Side-chain edits at the interface of an antibody Fv and a DUF397 domain-containing protein

The site on this DUF397 domain-containing protein from Frankiaceae poses a mixed chemical problem. Its strands place aromatic rings beside long, positively charged side chains, while its loops add proline, histidine and aspartate. A binder has to cover the nonpolar surfaces without stranding the polar groups between them. All structures and binding effects described here are predictions, not measurements, and may be mistaken.

Target sequence: MSVENGSTSTRPAPVLGSQYGTCGGKSAFARETSPGSWQVKVHDPSNPRAGHDGWVMIGSGWPTLSEASAATGLS

Starting Fv: VH: QVQLVQSGAEVKKPGSSVKVSCKASGYTFSESAIHWVRQAPGQGLEWMGEINPIRGTADYNQRFKGRVTITADESTSTAYMELSSLRSEDTAVYYCARWSFEEEPMRMIWGQGTLVTVSS VL: DIVMTQTPLSLSVTPGQPASISCRSSQSLLDDDGWIYLHWYLQKPGQSPQLLIYEEYPRASGVPDRFSGSGSGTDFTLKISRVEAEDVGVYYCMQSTNDHKTFGQGTKLEIK

Predicted complex (target, then binder):
């Protein structure tokens, strides 16, 4: 719920999940970018597609962390 | 275990240059960029630039245009920051840092800082 | 370069009361991958900065749930639901949208 009113009312931001782990021996990070939509990134700085300090998105659009983990090997 | 160890404090005259080193250990040097951040006494953090060891390229904060040079030597796992045409307002603690990839993204691993004092 | 503007620059709060810090970017921090590259750090007296919130809202490990982040593409807020004495220090927003990093000016939080 939003903090007490001393300003214009705002809607609370959604509580979205995140999970740090590994995929295939590389550091990996899963984030829920909107409710029911998970992405997974891996740290692979040698990858030509790497950006944002060496992170590469390997997939998106999973409805749950479990499905994202099963699909990517995130553990 | 990951460490960034910087060279010692320096006292410099206006108009001179300073070169600060940052030796990395505990990880493969090319896996992460080294960033340089300074903090003048009682002031905020100011990002100066970074070097990507794989590409060998540096990117700089425009506010330091022409005065800062950031380099790296992969064979010694050492990054360097050189600031030229020093002024008294360049007195600051200079940090090297890298963002972690062994933990949550954007957690910072900092060197111990190098005080550079610029005075006549 | 992307300019990060924090307000207020100084904040004095009675323990147990809420606090709110704003950060505005000169351009959108939303990247093509759908992520917002806005982060919050706390520098306690005599310490290096520590991560509180990364990529808009996830809390770093060990950060209490009284800290929360929110925002849009250019306007971001860090909230502390109940300020404690250990929260004293300088708060920075930072963007990493491209390979350049930019800190806001900092917000000093004190207990009154």
């Amino acid at each position: 719920m939003s903090v007490e009113n001393g300003s214009t009312s705002t809607r609370p931001a959604p509580v979205l999940g995140s999970q740090y782990g590994t995929c295939g021996g590389k550091s990996a990070f899963a984030r829920e970018t909107s409710p029911g939509s998970w992405q997974v990134k891996v740290h692979d700085p040698s990858n030509p597609r790497a950006g944002h300090d060496g992170w590469v998105m390997i997939g998106s659009g999973w409805p749950t962390l479990s499905e994202a983990s099963a699909a990517t090997g995130l553990s | 275990q990951v460490q960034l160890v910087q060279s010692g404090a320096e006292v410099k005259k206006p108009g001179s240059s300073v070169k600060v080193s940052c030796k990395a250990s505990g990880y493969t040097f090319s896996e992460s960029a080294i960033h340089w951040v300074r903090q003048a006494p009682g002031q905020g953090l100011e990002w100066m630039g970074e070097i990507n060891p794989i590409r060998g390229t540096a990117d700089y904060n425009q506010r330091f245009k022409g005065r800062v040079t950031i380099t790296a030597d992969e064979s010694t796992s050492t990054a360097y920051m050189e600031l030229s045409s020093l002024r008294s307002e360049d007195t600051a603690v200079y940090y090297c840092a890298r963002w972690s990839f062994e933990e949550e993204p954007m957690r910072m691993i900092w060197g111990q800082g190098t005080l550079v004092t610029v005075s006549s | 370069d992307i300019v990060m503007t924090q307000t207020p620059l100084s904040l004095s709060v009675t323990p147990g009361q809420p606090a709110s810090i704003s950060c505005r970017s000169s351009q959108s921090l939303l990247d093509d991958d759908g992520w917002i590259y806005l982060h919050w750090y706390l520098q306690k007296p005599g310490q290096s900065p520590q991560l509180l919130i990364y990529e808009e809202y996830p809390r770093a490990s060990g950060v209490p749930d009284r800290f929360s982040g929110s925002g849009s593409g250019t306007d971001f807020t860090l909230k502390i639901s109940r300020v404690e004495a250990e929260d004293v220090g300088v708060y920075y927003c930072m963007q990493s949208t491209n390979d350049h990093k930019t800190f806001g000016q900092g917000t000093k939080l004190e207990i009154k």

Binder residues are marked HC (heavy chain) or LC (light chain), and unmarked residues belong to the target. Numbering runs sequentially along each chain and follows no antibody scheme. Each round edits the best design so far, called the reference.

At the start, HC F101 and HC P105 of CDR-H3 share the surface of target W55. LC W35 of CDR-L1 lies across target F29, R31, T33, Q39 and K41. Salt bridges join LC D33 to K41 and LC K101 to D53.

Round 1 tries LC Y57E+P58E in CDR-L2, and predicted binding is weaker. The original tyrosine rests on target L16 and hydrogen-bonds to the E32 backbone, while the proline grazes R31. The variant cannot be placed reliably, so its contacts are unknown, though adding carboxylates to an already acidic loop may be costly. The starting design remains the reference.

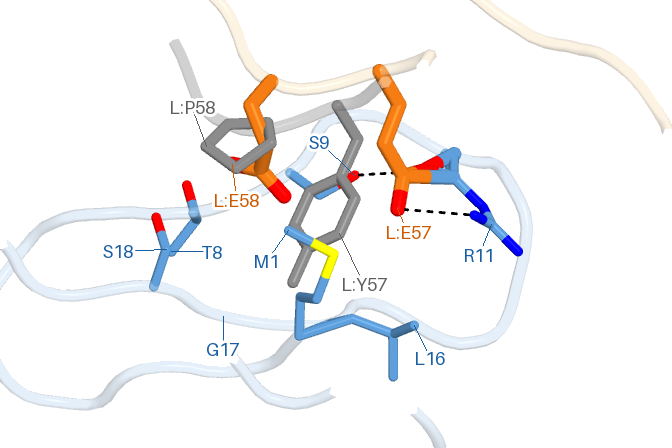
LC Y57E+P58E is shown with target L16, G17 and S18, with old side chains in gray, new ones in orange and target residues in blue. The close-ups each come from a single predicted structure, whose polar contacts are dashed; the text follows the consensus of the predictions, so the two can differ.

Round 2, HC F101H + LC Y57A, leaves predicted binding about the same. Histidine keeps the backbone hydrogen bond to target S27 and the packing on H43, but not on W55. Alanine gives up the tyrosine's contacts, while LC Y54 gains a hydrogen bond to S18. The LC Y57 ring thus seems dispensable in this combination. Neither edit is kept.

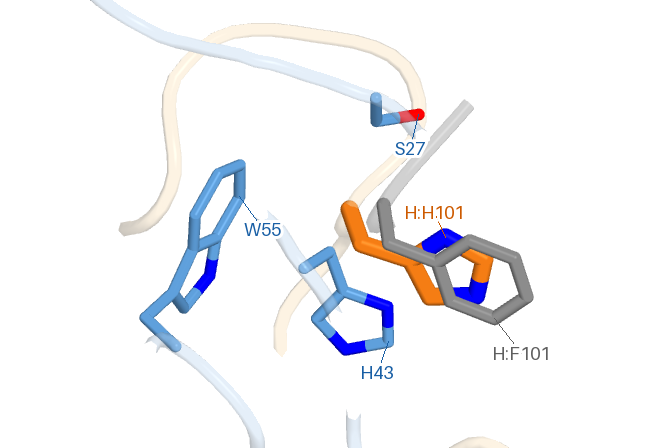
HC F101H is shown with target S27, H43 and W55.

In round 3, HC M106Y alone gives a predicted gain. Methionine at this CDR-H3 position has no lasting contact, whereas tyrosine both packs against target W55 and hydrogen-bonds to it. The pose shifts, bringing LC D33 and LC W35 against M57. A rigid ring with a polar tip plausibly suits tryptophan, which offers both a flat face and an NH group. This variant becomes the reference.

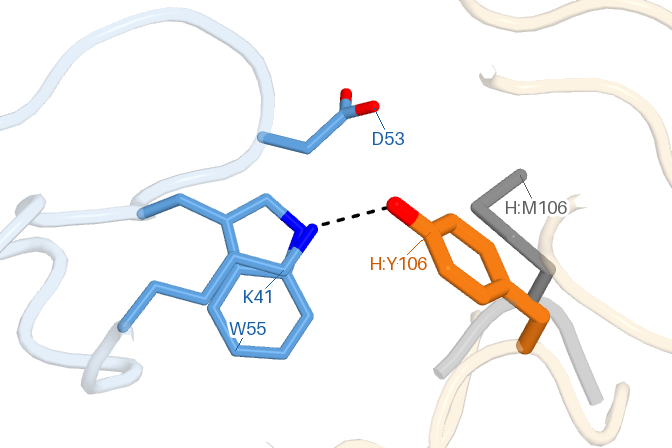
HC M106Y is shown with target K41, D53 and W55.

With LC I36Q+P58I in round 4, the design is more likely to bind, by the model. Glutamine only brushes target R31, as the original isoleucine does, and LC I58 takes over the proline's contact with F29. Nearby, salt bridges form from LC D31 to K41 and from LC E55 to R31, although some contacts lapse, including HC Y106 packing on W55. Better charge pairing may explain the result, but neither edit can be credited alone. Both are carried forward.

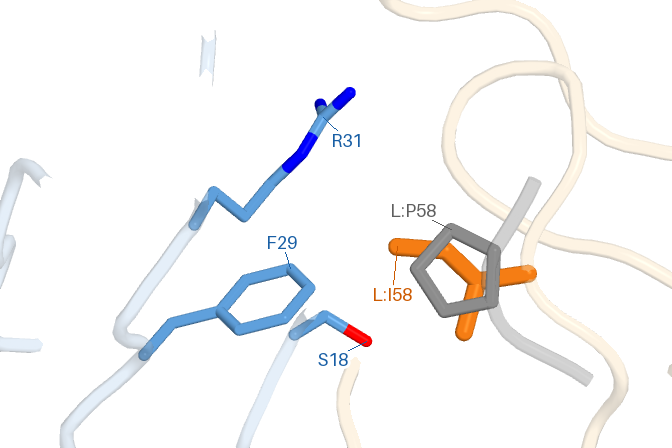
LC P58I is shown with target S18, F29 and R31.

Round 5 brings HC F101L + LC T97K and a predicted loss. In the reference, HC F101 lies against target H43 and W55 and makes backbone hydrogen bonds to Y20 and S27. Leucine retains only H43 and S27. Lysine loses the threonine's faint touch on H52, and HC Y106 parts from D53. Poorer coverage of W55 may contribute, though round 2 tolerates that. The reference stands.

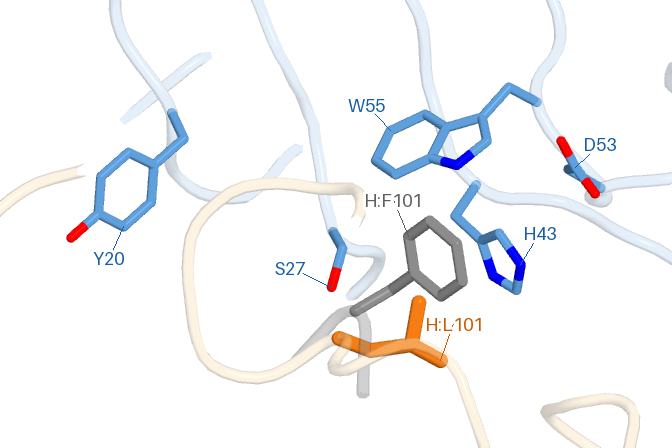
HC F101L is shown with target Y20, S27, H43 and W55.

Round 6 combines HC F101M + LC K101N, and predicted binding is much weaker. Methionine replaces the ring on target H43 and W55 with a flexible chain, and neutral asparagine cannot reproduce the lysine's salt bridge to D53. That charge may matter because HC E50 also lies near D53 and would repel it. No dependable pose is available to check this, and both edits are dropped.

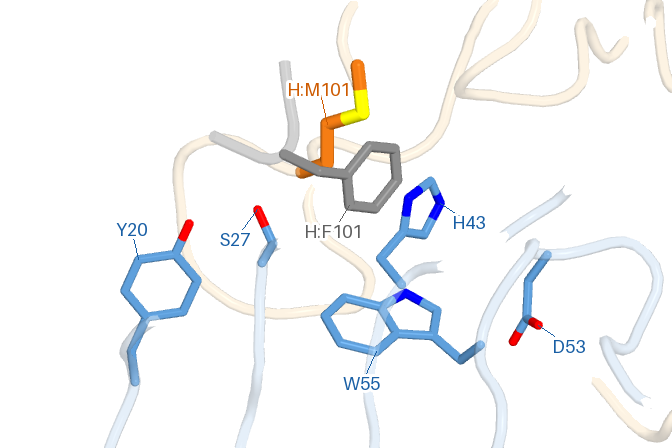
HC F101M is shown with target H43, D53 and W55.

In round 7, HC Y106M + LC T97N produces a large predicted loss. Tyrosine hydrogen-bonds to target D53 and W55 and packs against D53, whereas the restored methionine hardly reaches W55. Asparagine, like threonine, only skims H52. Read alongside round 3, this points to the missing tyrosine as a likely cause, without clearing the LC edit. The reference is unchanged.

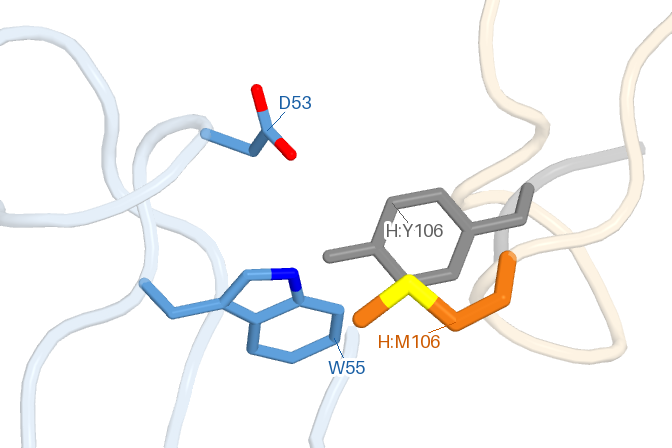
HC Y106M is shown with target D53 and W55.

HC F101N+E104I, in round 8, makes the design far less likely to bind, by the model. Small, polar asparagine replaces the ring covering target H43 and W55, and isoleucine replaces a glutamate at the edge of Y20. Lost aromatic packing is a reasonable guess, but the variant's placement is too uncertain to show it. The pair is set aside.

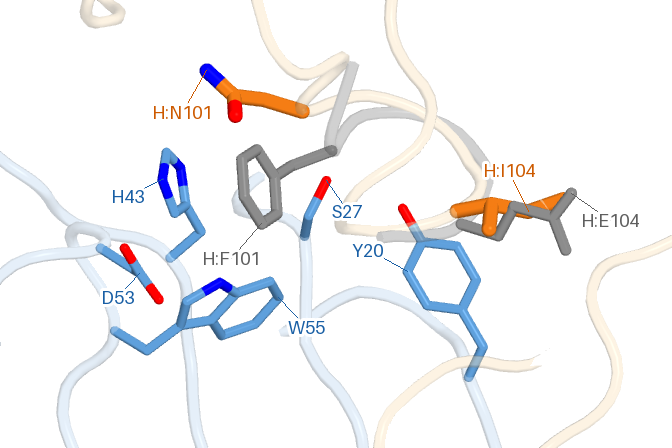
HC F101N+E104I is shown with target Y20, H43 and W55.

Round 9 tests HC P105T+Y106L, with a large predicted loss. The proline nestles among target Y20, F29 and W55, and the tyrosine bonds to D53 and W55. Threonine lacks proline's backbone restraint and leucine lacks a hydroxyl, so CDR-H3 may lose both shape and polar contacts. No trustworthy pose emerges, and the reference stays.

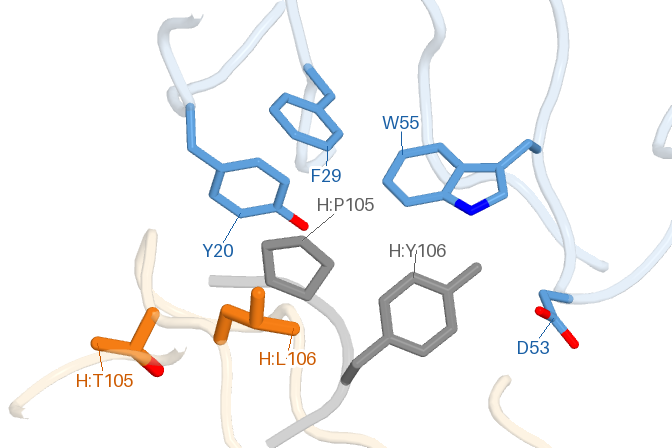
HC P105T+Y106L is laid onto the earlier design's pose beside target Y20, F29, D53 and W55.

For HC Y106N + LC D33V in round 10, predicted binding is much weaker. The aspartate pairs with target K41, makes a backbone hydrogen bond to Q39 and touches M57. Valine cannot supply its charge, and asparagine may be too short to reach the tyrosine's partners. These remain inferences because the variant's pose is unresolved. Neither edit is retained.

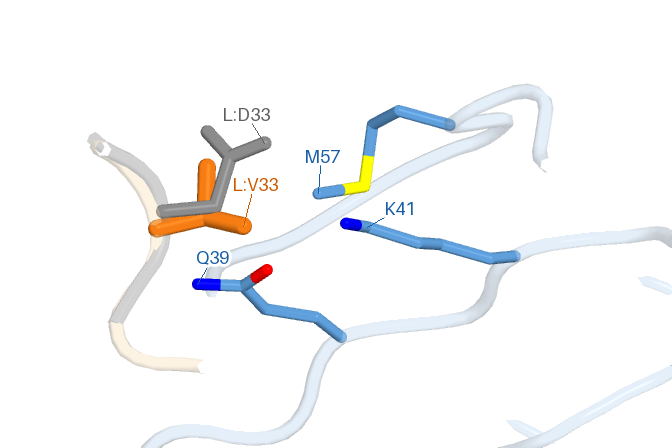
LC D33V is laid onto the earlier design's pose beside target Q39, K41 and M57.

Round 11, HC E102T + LC I58P, gives a large predicted loss. Threonine loses the glutamate's backbone hydrogen bond to target S27, and proline sits on S18, whereas isoleucine sits on F29. New polar contacts from LC E55 and LC E56 to R31 apparently do not compensate. Either edit could be responsible, and both are discarded.

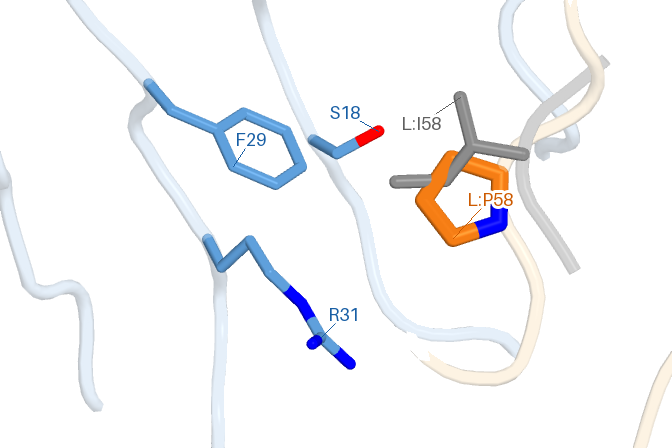
LC I58P is shown with target S18, F29 and R31.

Round 12 makes the single edit HC F101Y, and predicted binding is weaker. Tyrosine still covers target H43 and W55 and keeps the backbone bond to S27, but the one to Y20 disappears. HC W99 and HC Y106 also stop packing against D53. The added hydroxyl finds no target partner and may unsettle the loop. The reference keeps its phenylalanine.

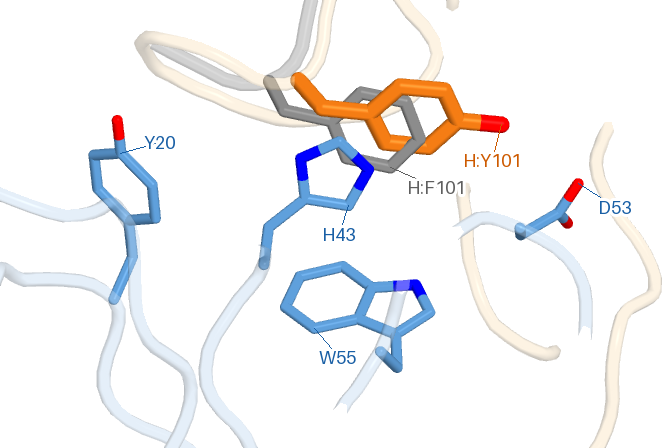
HC F101Y is shown with target Y20, H43, D53 and W55.

In round 13, HC N52M+F101Y yields a predicted gain. The CDR-H2 asparagine has no stable contact, but methionine reaches target P45, a natural partner for a nonpolar chain. HC Y101 now preserves the phenylalanine's contacts and adds a hydrogen bond to H43. HC E31 also meets P45, although HC Y106 leaves D53 and HC P105 leaves W55. Comparison with round 12 shows that methionine makes the difference when tyrosine is present, perhaps by seating the heavy chain so that the hydroxyl can bond. Its effect alone is untested. The pair enters the reference.

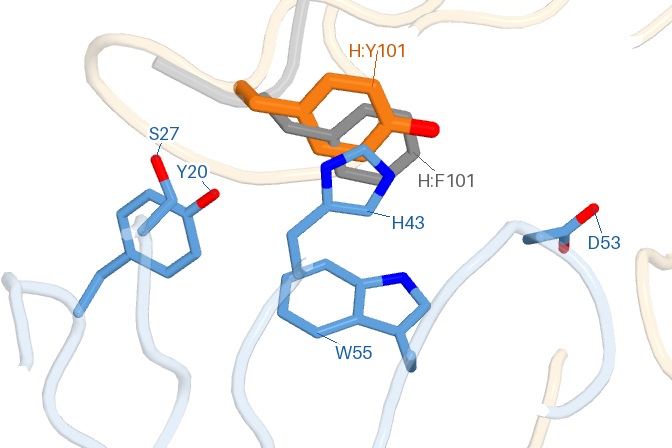
HC F101Y is shown with target Y20, S27, H43 and W55.

With HC E31F + LC D33S in round 14, the design is far less likely to bind, by the model. Phenylalanine contacts target P45 just as glutamate does. Serine, however, loses the aspartate's backbone bonds to T33 and Q39 and scarcely meets M57, while HC Y101 loses Y20 and W55. The contacts cast more suspicion on the serine, though the edits are not separated. The reference holds.

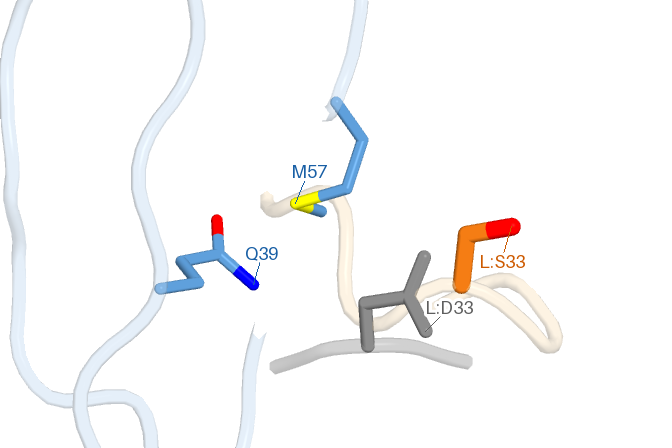
LC D33S is shown with target Q39 and M57.

Round 15 introduces LC G34A+S96T, and the predicted loss is large. Alanine packs against target T33, but LC D33 and LC W35 lose their hold on that residue, and LC Y37 loses its hydrogen bond to K41. Threonine forfeits the serine's backbone bond to H52. Each edit adds only a methyl group, suggesting that at least one of these loop positions has little tolerance for bulk or altered backbone geometry. Neither is adopted.

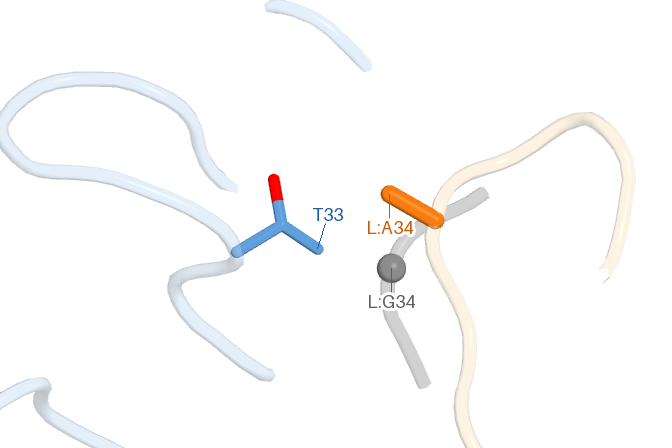
LC G34A is shown with target T33.

The best design is that of round 13, which carries HC N52M+F101Y+M106Y and LC I36Q+P58I. Its predicted binding is much stronger than that of the starting Fv, and its interface is modelled with confidence.

Final Fv: VH: QVQLVQSGAEVKKPGSSVKVSCKASGYTFSESAIHWVRQAPGQGLEWMGEIMPIRGTADYNQRFKGRVTITADESTSTAYMELSSLRSEDTAVYYCARWSYEEEPYRMIWGQGTLVTVSS VL: DIVMTQTPLSLSVTPGQPASISCRSSQSLLDDDGWQYLHWYLQKPGQSPQLLIYEEYIRASGVPDRFSGSGSGTDFTLKISRVEAEDVGVYYCMQSTNDHKTFGQGTKLEIK

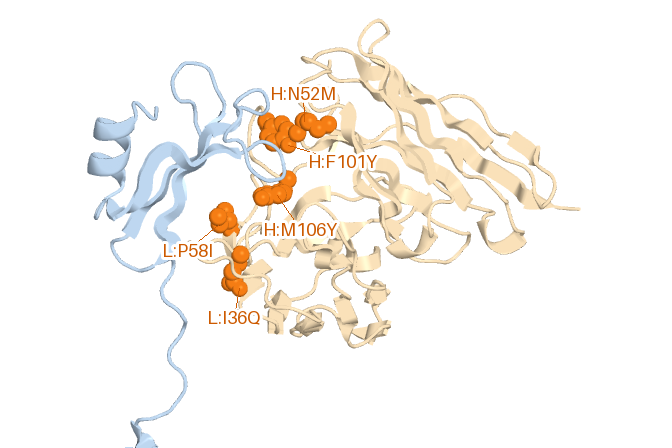
The whole final complex is shown with the target in pale blue, the binder in pale orange and side chains that differ from the start as orange spheres.

The predictions favor a binder that meets this target's rings with rings and its charges with opposite charges. In CDR-H3, that means an aromatic residue at HC 101 against target H43 and W55, and proline at HC 105 against Y20 and F29. Tyrosine at HC 101 is preferred to phenylalanine only in the variant where methionine at HC 52 reaches P45. Tyrosine is also favored at HC 106, although the final contacts do not show why. In the light chain, LC W35 spans the strands, LC I58 (introduced with LC Q36) covers S18 and F29, and LC D33 holds T33 and Q39 through backbone bonds. Acidic LC E55 pairs with R31, and basic LC K101 with D53.

Mostly on the evidence of paired edits, the predictions disfavor nonaromatic residues at HC 101 or HC 106, replacement of LC D33 or LC K101, extra acids at LC 57 and LC 58, and added bulk at LC G34 and LC S96. Lost backbone hydrogen bonds repeatedly accompany weaker predicted binding, even when new contacts appear elsewhere.